# Side-chain swaps in a minibinder against a Hymenobacter lipocalin-like protein

The target is a lipocalin-like domain-containing protein from Hymenobacter, possibly a single domain of it.

Target sequence: MPRLFHPYLLTLLVSGSVLSGCEKESDSLTGLAGTWKLTNRECFCAPTPVPNETVTFTNSEFSFYKAGQLSANGAYIFTEGSTCGGSTLIPVARLTYATPNHSPTDVVVTVAGNTLVLDYGIACDAPRETYKRTNTK

Starting binder sequence: SNERYQNMSPEEQEEYDEELRALYDHLEELEEGIKELERQIAEQPDKNSPEAKQARIMYRYFKYQAEKTKEAIAELL

The two are predicted to dock like this:
């Protein structure tokens, strides 16, 4: 009788794996995936010309470039957070950096057609950045 | 408005038309995704599971995106 228990354990493990894979398609509807070129930066700072900056998003990762050189990268998730330290939680992307000592960043993400807005907290004097989708199709 | 459009160059008009088309296409995708998330949320057997919580976060995000896309369309019209 003791060998009948091993087949049941294997069956239970296989069944458990199948259910967790079904949610990946909803993340593709964010419209965030792709490469975006910076066109405007609103900040509480000295006026400067718009620098040559891009960001690339995959379904789970981000990469910022300055003049074609990688400047920051990591993983992101959609979660609830705040950009201005309030008690009200809002939908944000949470950027977790590959650099070990860099704290995560919460950013409000808006994708509208070929326009991406990353709002780090313009209401509390942090930047709001506007990007246009590059022609990668 | 019609006056703003008529004052555009042909190249600007084509860019405007393409942007408006992209906005309507994305809004349509978002509305379909919102309906699918509503169904998934209603079917969750455990409302406190990580999967249920994530589906509600994505639902709030897509509702927000749809509102912003409608605002962008209204700004162009």
């Amino acid at each position: 009788m003791p060998r009948l228990f091993h087949p049941y354990l294997l069956t239970l493990l296989v069944s458990g794996s199948v259910l967790s894979g079904c949610e990946k398609e909803s993340d593709s509807l964010t419209g965030l995936a792709g490469t975006w070129k910076l066109t405007n930066r609103e900040c509480f700072c000295a006026p400067t010309p718009v620098p040559n900056e891009t960001v690339t998003f995959t379904n789970s990762e981000f990469s910022f470039y300055k003049a074609g050189q990688l400047s920051a990268n990591g993983a992101y998730i959609f979660t609830e957070g705040s950009t201005c330290g309030g008690s009200t939680l809002i939908p944000v992307a949470r950027l977790t950096y590959a650099t070990p000592n860099h704290s995560p960043t919460d950013v409000v993400v808006t994708v509208a057609g070929n326009t991406l807005v990353l709002d780090y907290g313009i209401a509390c004097d942090a930047p709001r950045e506007t990007y246009k989708r590059t022609n990668t199709k | 408005s019609n006056e703003r459009y008529q004052n555009m160059s042909p190249e600007e008009q084509e860019e405007y038309d393409e942007e408006l088309r992209a906005l309507y296409d994305h809004l349509e995708e978002l509305e379909e995704g919102i309906k699918e998330l509503e169904r998934q949320i209603a079917e969750q057997p455990d409302k406190n599971s990580p999967e249920a919580k994530q589906a509600r976060i994505m639902y709030r995000y897509f509702k927000y995106q749809a509102e912003k896309t409608k605002e962008a369309i209204a700004e162009l019209l």

All structures and effects on binding described here are a prediction model's best guesses, and none has been measured.

1. The first candidate carries H26I/F62Q/Q65Y, and predicted binding is greatly reduced. In the starting binder, His26 on helix 2 rests against target Val111. On helix 3, Phe62 covers target Leu29 and Thr30, and Gln65 hydrogen-bonds to the target backbone at Val109 and Val111. The candidate cannot be placed reliably on the target, so its new contacts are unknown and no single swap can be blamed.

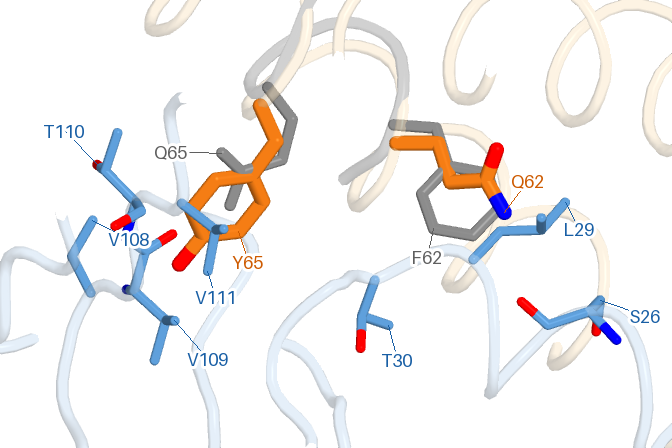
Q65Y and F62Q laid onto the earlier pose near target Leu29, Thr30 and Val109 to Val111, with old side chains gray, new ones orange and target residues blue. Each close-up shows one of several predicted models, with close polar atoms joined by dashes; the text counts only contacts that most of the models share.

2. With E51A/R60W/A72K, predicted binding is also sharply reduced. Binder Arg60 forms a salt bridge with target Glu80, hydrogen-bonds to the Leu89 backbone and lies against Pro91. Tryptophan covers the same patch but makes neither polar link, and binder His26 leaves target Val111. Since positions 51 and 72 only graze the target, the lost charge is the likeliest cause, though it is not isolated here.

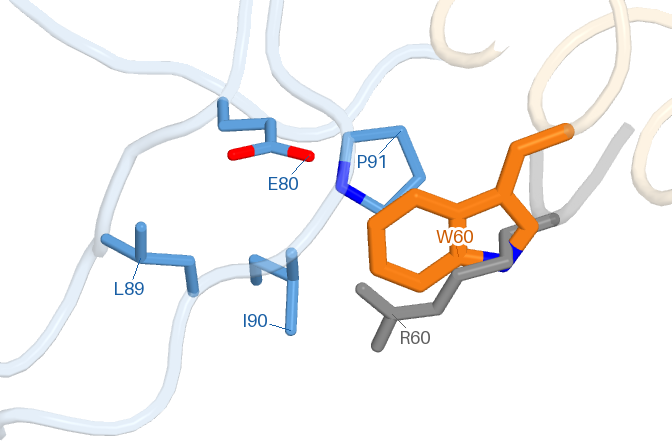
R60W beside target Glu80, Leu89, Ile90 and Pro91.

3. R60K leaves predicted binding essentially unchanged. The binder settles a little differently, and its lysine keeps the salt bridge to target Glu80 while giving up Leu89 and Pro91. This suggests that the positive charge matters more than arginine's other contacts.

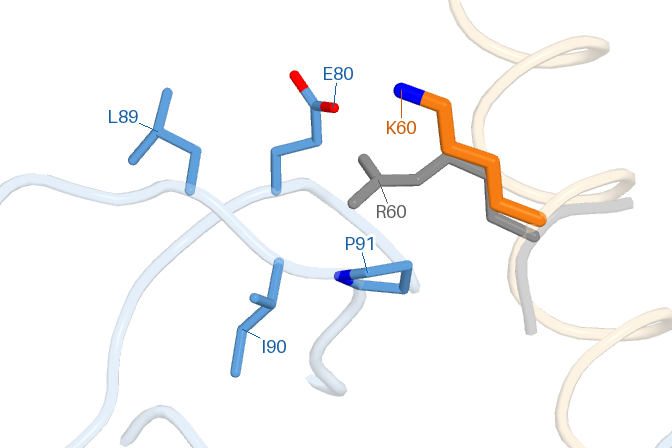
R60K with target Glu80, Leu89, Ile90 and Pro91.

4. Predicted binding is improved by Y64R/K68A, which becomes the best design so far. Binder Tyr64 lay against target Val108 and hydrogen-bonded to Thr110. In an adjusted pose, Arg64 bonds instead to the target backbone at Pro91 and Val109, a natural role for a long side chain rich in hydrogen-bond donors. Ala68 retains little of the lysine's contact with target Thr110, and binder His26 gains a bond to the backbone of target Gly113. The two swaps share the credit.

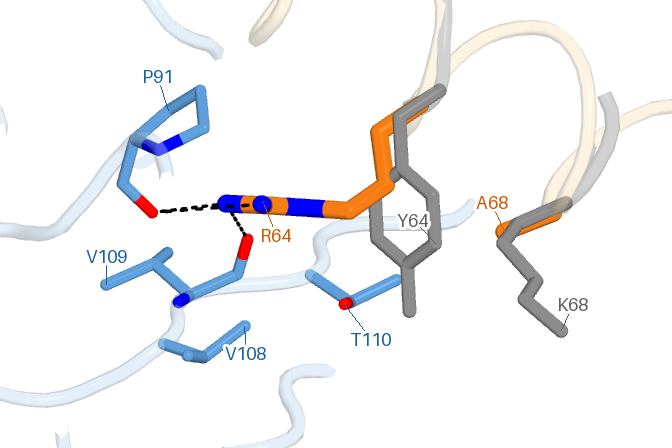
Y64R and K68A near target Pro91 and Val108 to Thr110, with the old binder laid onto the new pose.

5. Under E18D, predicted binding stays about the same. Neither acid at this helix 2 position holds a lasting contact with the target. As the binder moves, its Glu19 gains a hydrogen bond to target Asn114 while its His26 loses the one to Gly113, and the swap is not kept.

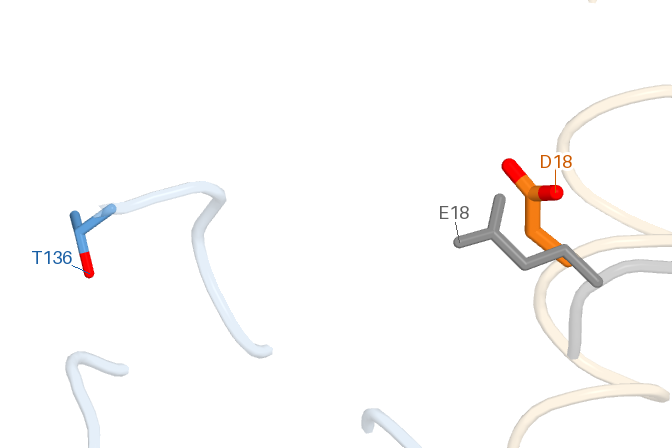
E18D with target Thr136.

6. R60S reduces predicted binding. Serine is uncharged and too short to reach target Glu80 or Leu89, and it only brushes Pro91. Binder Glu19 again finds target Asn114, without making up the loss. Because lysine is tolerated here, the missing salt bridge is the most plausible explanation.

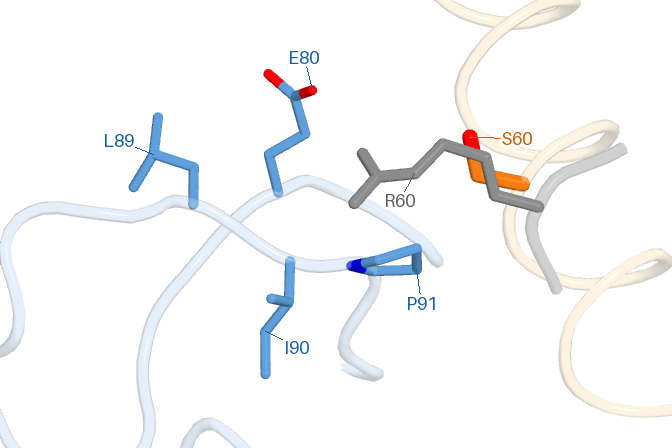
R60S opposite target Glu80, Leu89, Ile90 and Pro91.

7. The pair Q40L/I57L has no clear effect on predicted binding. Binder Ile57 sits against target Thr79 and Glu80, whereas leucine, in an altered pose, meets Phe78, Thr79 and Pro91. Binder Leu40 reaches target Leu10, where glutamine had no stable partner. These nonpolar contacts bring no evident advantage, and neither swap is retained.

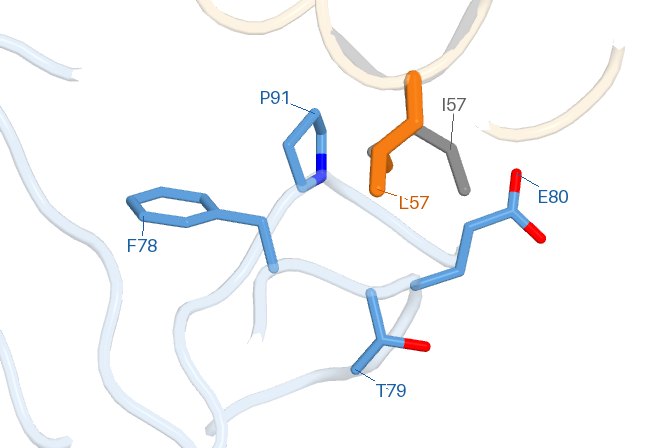
I57L among target Phe78, Thr79, Glu80 and Pro91.

8. Predicted binding is effectively unchanged with R21A/D25E. Neither helix 2 position engages the target before or after, which probably explains the tolerance. Elsewhere, binder Phe62 picks up target Ser26, and binder His26 loses its bond to target Gly113.

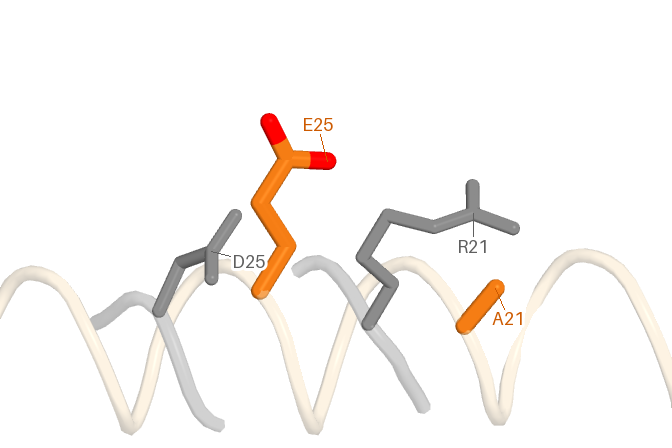
R21A and D25E, with no target residue near enough to draw.

9. Q40Y likewise leaves predicted binding about where it was. The pose changes, but tyrosine finds no more of a lasting partner than glutamine did. Neither aliphatic nor aromatic bulk has shown a benefit at this binder position.

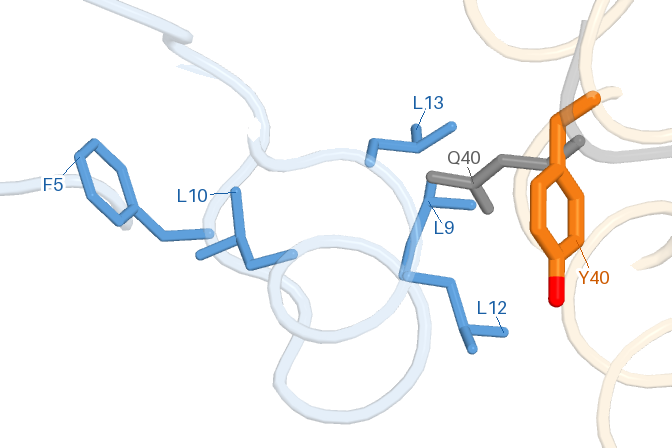
Q40Y with target Phe5, Leu9, Leu10, Leu12 and Leu13.

10. The candidate E18D/E19D/E29Q improves predicted binding and is carried forward. Binder Glu19 only skimmed the target, but in the new pose the shorter Asp19 hydrogen-bonds to target Asn114 and forms a salt bridge with Lys132. Binder Glu15 also pairs with that lysine, Gln29 gains contact with target Leu29, and Asp18 just reaches target Asn114. E18D was neutral alone, so the gain probably involves the other swaps, with Asp19 offering the clearest chemical rationale.

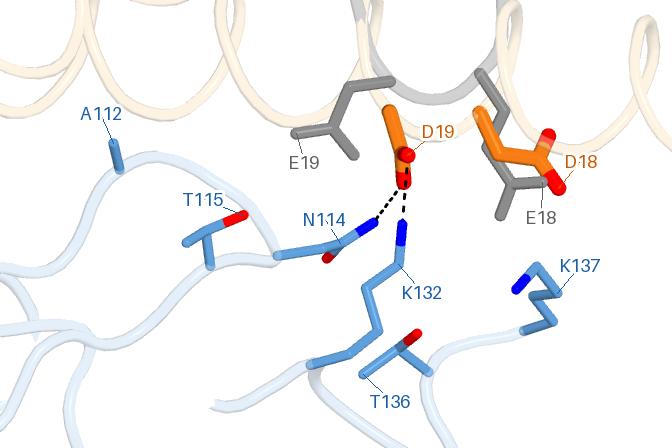
E19D and E18D near target Asn114, Thr115, Lys132 and Thr136.

11. M58P/F62S brings a large reduction in predicted binding. Binder Met58 covered target Phe78, and Phe62 covered target Leu29 and Thr30. Proline loses the first contact, and serine keeps only a trace of the second. Binder Gln54, Tyr61 and Gln65 also lose hydrogen bonds to the target backbone at Phe78, Thr30 and Val109, respectively. Lost hydrophobic surface and proline's tendency to distort a helix may both contribute.

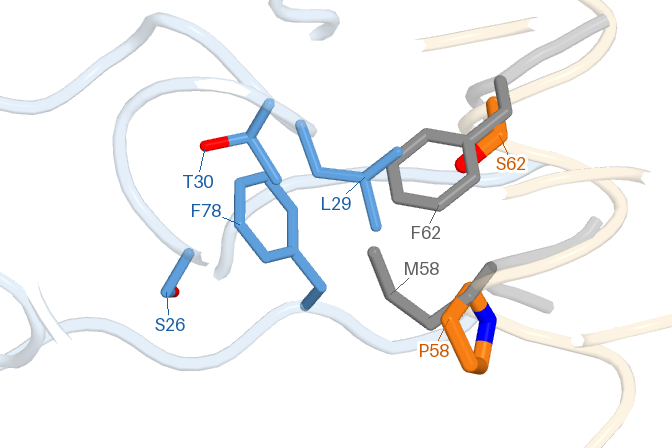
F62S and M58P facing target Ser26, Leu29, Thr30 and Phe78.

12. After E15V, predicted binding is practically unchanged. Valine gives up the salt bridge between binder Glu15 and target Lys132 and adds nothing in its place. That bridge appears dispensable, perhaps because binder Asp19 already pairs with the same lysine.

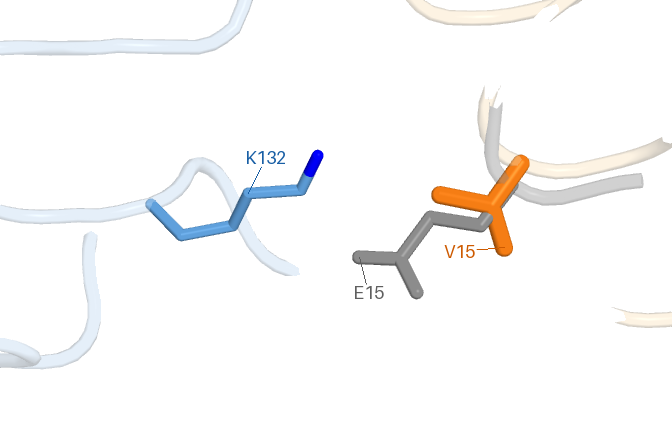
E15V with target Lys132.

13. Predicted binding is reduced with D19E/Y61F/R64Y. Binder Glu19 still bonds to target Asn114, but neither it nor Glu15 now bridges to Lys132. Binder Phe61 preserves the tyrosine's contacts with target Thr30, Phe78 and Val109 and adds Pro91, yet lacks the hydroxyl to bond to the Thr30 backbone. Binder Tyr64 loses the arginine's backbone bonds and finds no firm contact. Every swap removes a polar link, so the cost cannot be assigned to one.

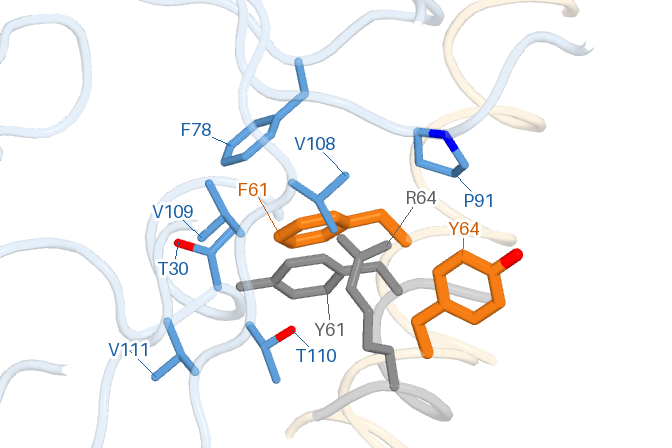
Y61F and R64Y near target Thr30, Phe78, Pro91 and Val108 to Val111.

14. Introducing D18S/Q29T/L30P reduces predicted binding. Binder position 18 remains peripheral, Thr29 keeps little of the glutamine's contact with target Leu29, and Pro30 loses the leucine's faint touch on that residue. These small losses hardly explain the result. Proline, which cannot donate a backbone hydrogen bond, may be disturbing helix 2.

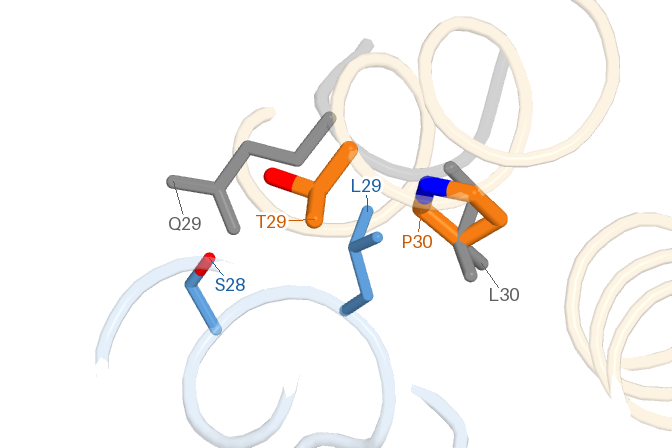
Q29T and L30P beside target Ser28 and Leu29.

15. With Q54V/T69L, predicted binding is greatly reduced. Valine cannot reproduce the hydrogen bond from binder Gln54 to the backbone of target Phe78. Binder Leu69 sits more firmly against target Ala112 than threonine did, but the binder repositions, and its Tyr61 and Arg64 lose their bonds to target Thr30 and Val109. A lost anchor, added bulk or both could be responsible.

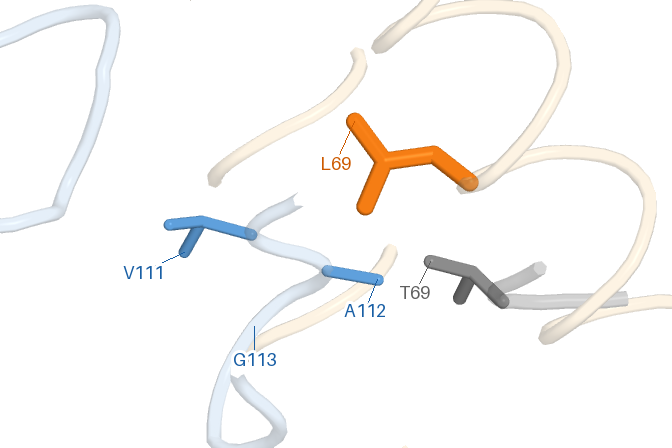
T69L beside target Val111, Ala112 and Gly113.

16. L23N/Q54I/A72F also leaves predicted binding far reduced. Polar Asn23 loosens the contact that binder Leu23 made with target Ala112 and Gly113, Ile54 forfeits the bond to target Phe78, and Phe72 comes to rest on target Ala112 and Thr115. The pose moves, and binder Tyr61 again loses its bond to target Thr30. As in the previous candidate, removal of Gln54 coincides with added bulk near target Ala112, so their effects remain entangled.

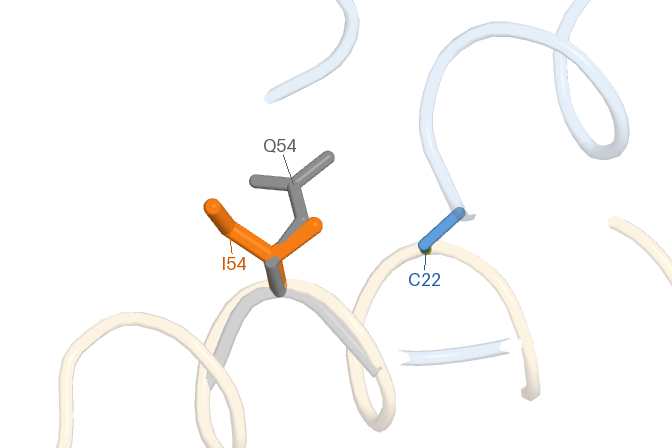
Q54I with target Cys22, with the old binder laid onto the new pose.

17. Q65F produces no appreciable change in predicted binding. Binder Gln65 hydrogen-bonds to the target backbone at Val109 and Val111, while the phenyl ring instead spreads over Thr30 and Val109 to Val111. Binder Tyr61 lets go of target Thr30 and Val109, and binder His26 takes up Thr30. The new contacts seem to offset the lost ones, and glutamine stays.

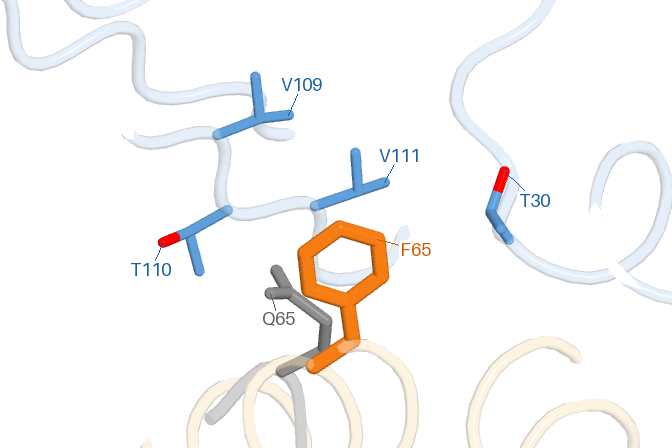
Q65F among target Thr30, Val109, Thr110 and Val111.

18. Predicted binding is improved by Q65N, making this the best design so far. One methylene shorter than glutamine, asparagine gives up target Val109 and Thr110 but keeps the backbone bond to Val111 and nestles against that residue. Binder Arg64 now also contacts target Val108, and binder His26 contacts target Gly113. The gain belongs to this swap alone, and may arise because a compact amide lets its neighbours fit more closely.

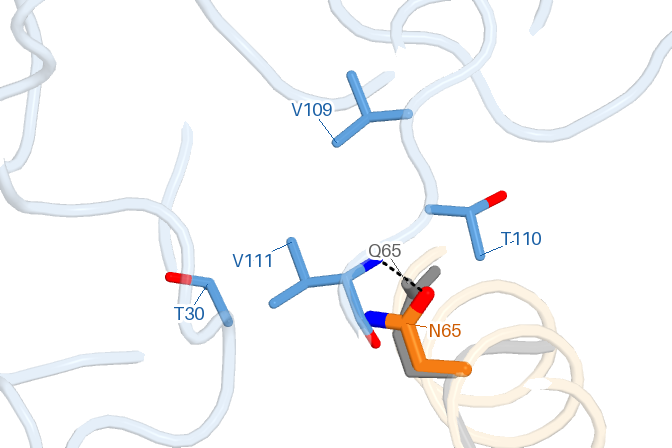
Q65N near target Thr30 and Val109 to Val111, with the old binder laid onto the new pose.

19. A55V leaves predicted binding much the same. Neither alanine nor valine at this helix 3 position engages the target, and binder Leu23 loses its contact with target Gly113 at no evident cost. The swap is not kept.

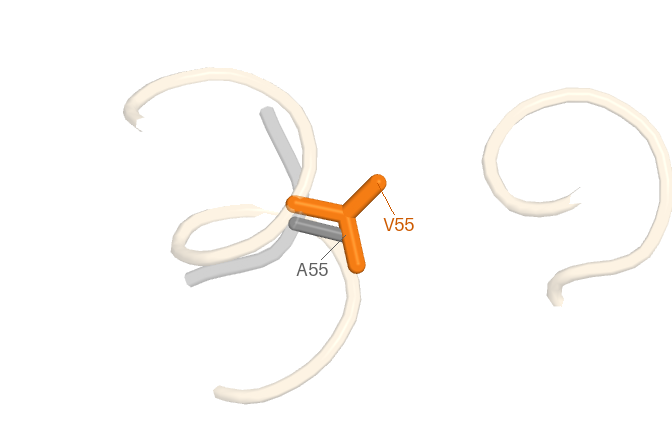
A55V, with no target residue near enough to draw.

The best design overall is candidate 18, which carries E18D/E19D/E29Q/Y64R/Q65N/K68A. Its predicted binding is greatly improved over the start, and its interface is modelled with confidence.

Final binder sequence: SNERYQNMSPEEQEEYDDDLRALYDHLEQLEEGIKELERQIAEQPDKNSPEAKQARIMYRYFKRNAEATKEAIAELL

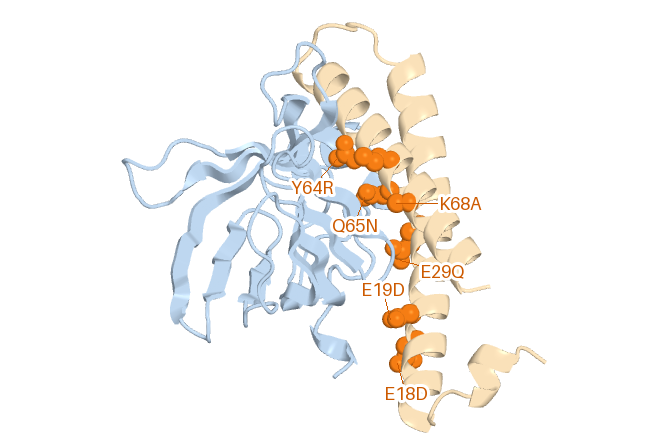
The final complex, with the target pale blue, the binder pale orange and side chains that differ from the start as orange spheres.

Against this target, the predictions favor a helix 3 that combines hydrophobic cover with polar side chains reaching exposed target backbone. Single swaps give the firmest guidance. Binder position 60 calls for a positive charge, arginine or lysine, opposite target Glu80. Position 65 does best with asparagine at target Val111, ahead of glutamine or phenylalanine. Combined swaps support arginine at 64 for the target backbone at Pro91 and Val109, accompanied by alanine at 68. They also argue for keeping binder Gln54, Met58, Tyr61 and Phe62 over the target surface formed by Phe78, Leu29 and Thr30, while position 57 accepts isoleucine or leucine.

On helix 2, the predictions favor aspartate at 19 facing target Asn114 and Lys132, with binder Leu23 and His26 against the target's Val111 to Gly113 segment. Swaps at binder positions 15, 21, 25, 40 and 55 make little predicted difference. The main thing to avoid is an uncharged residue at 60. On the less certain evidence of combined swaps, the predictions also disfavor proline within either contacting helix, a nonpolar replacement for Gln54, a small or polar one for Phe62, and added bulk at binder positions 69 and 72 near target Ala112.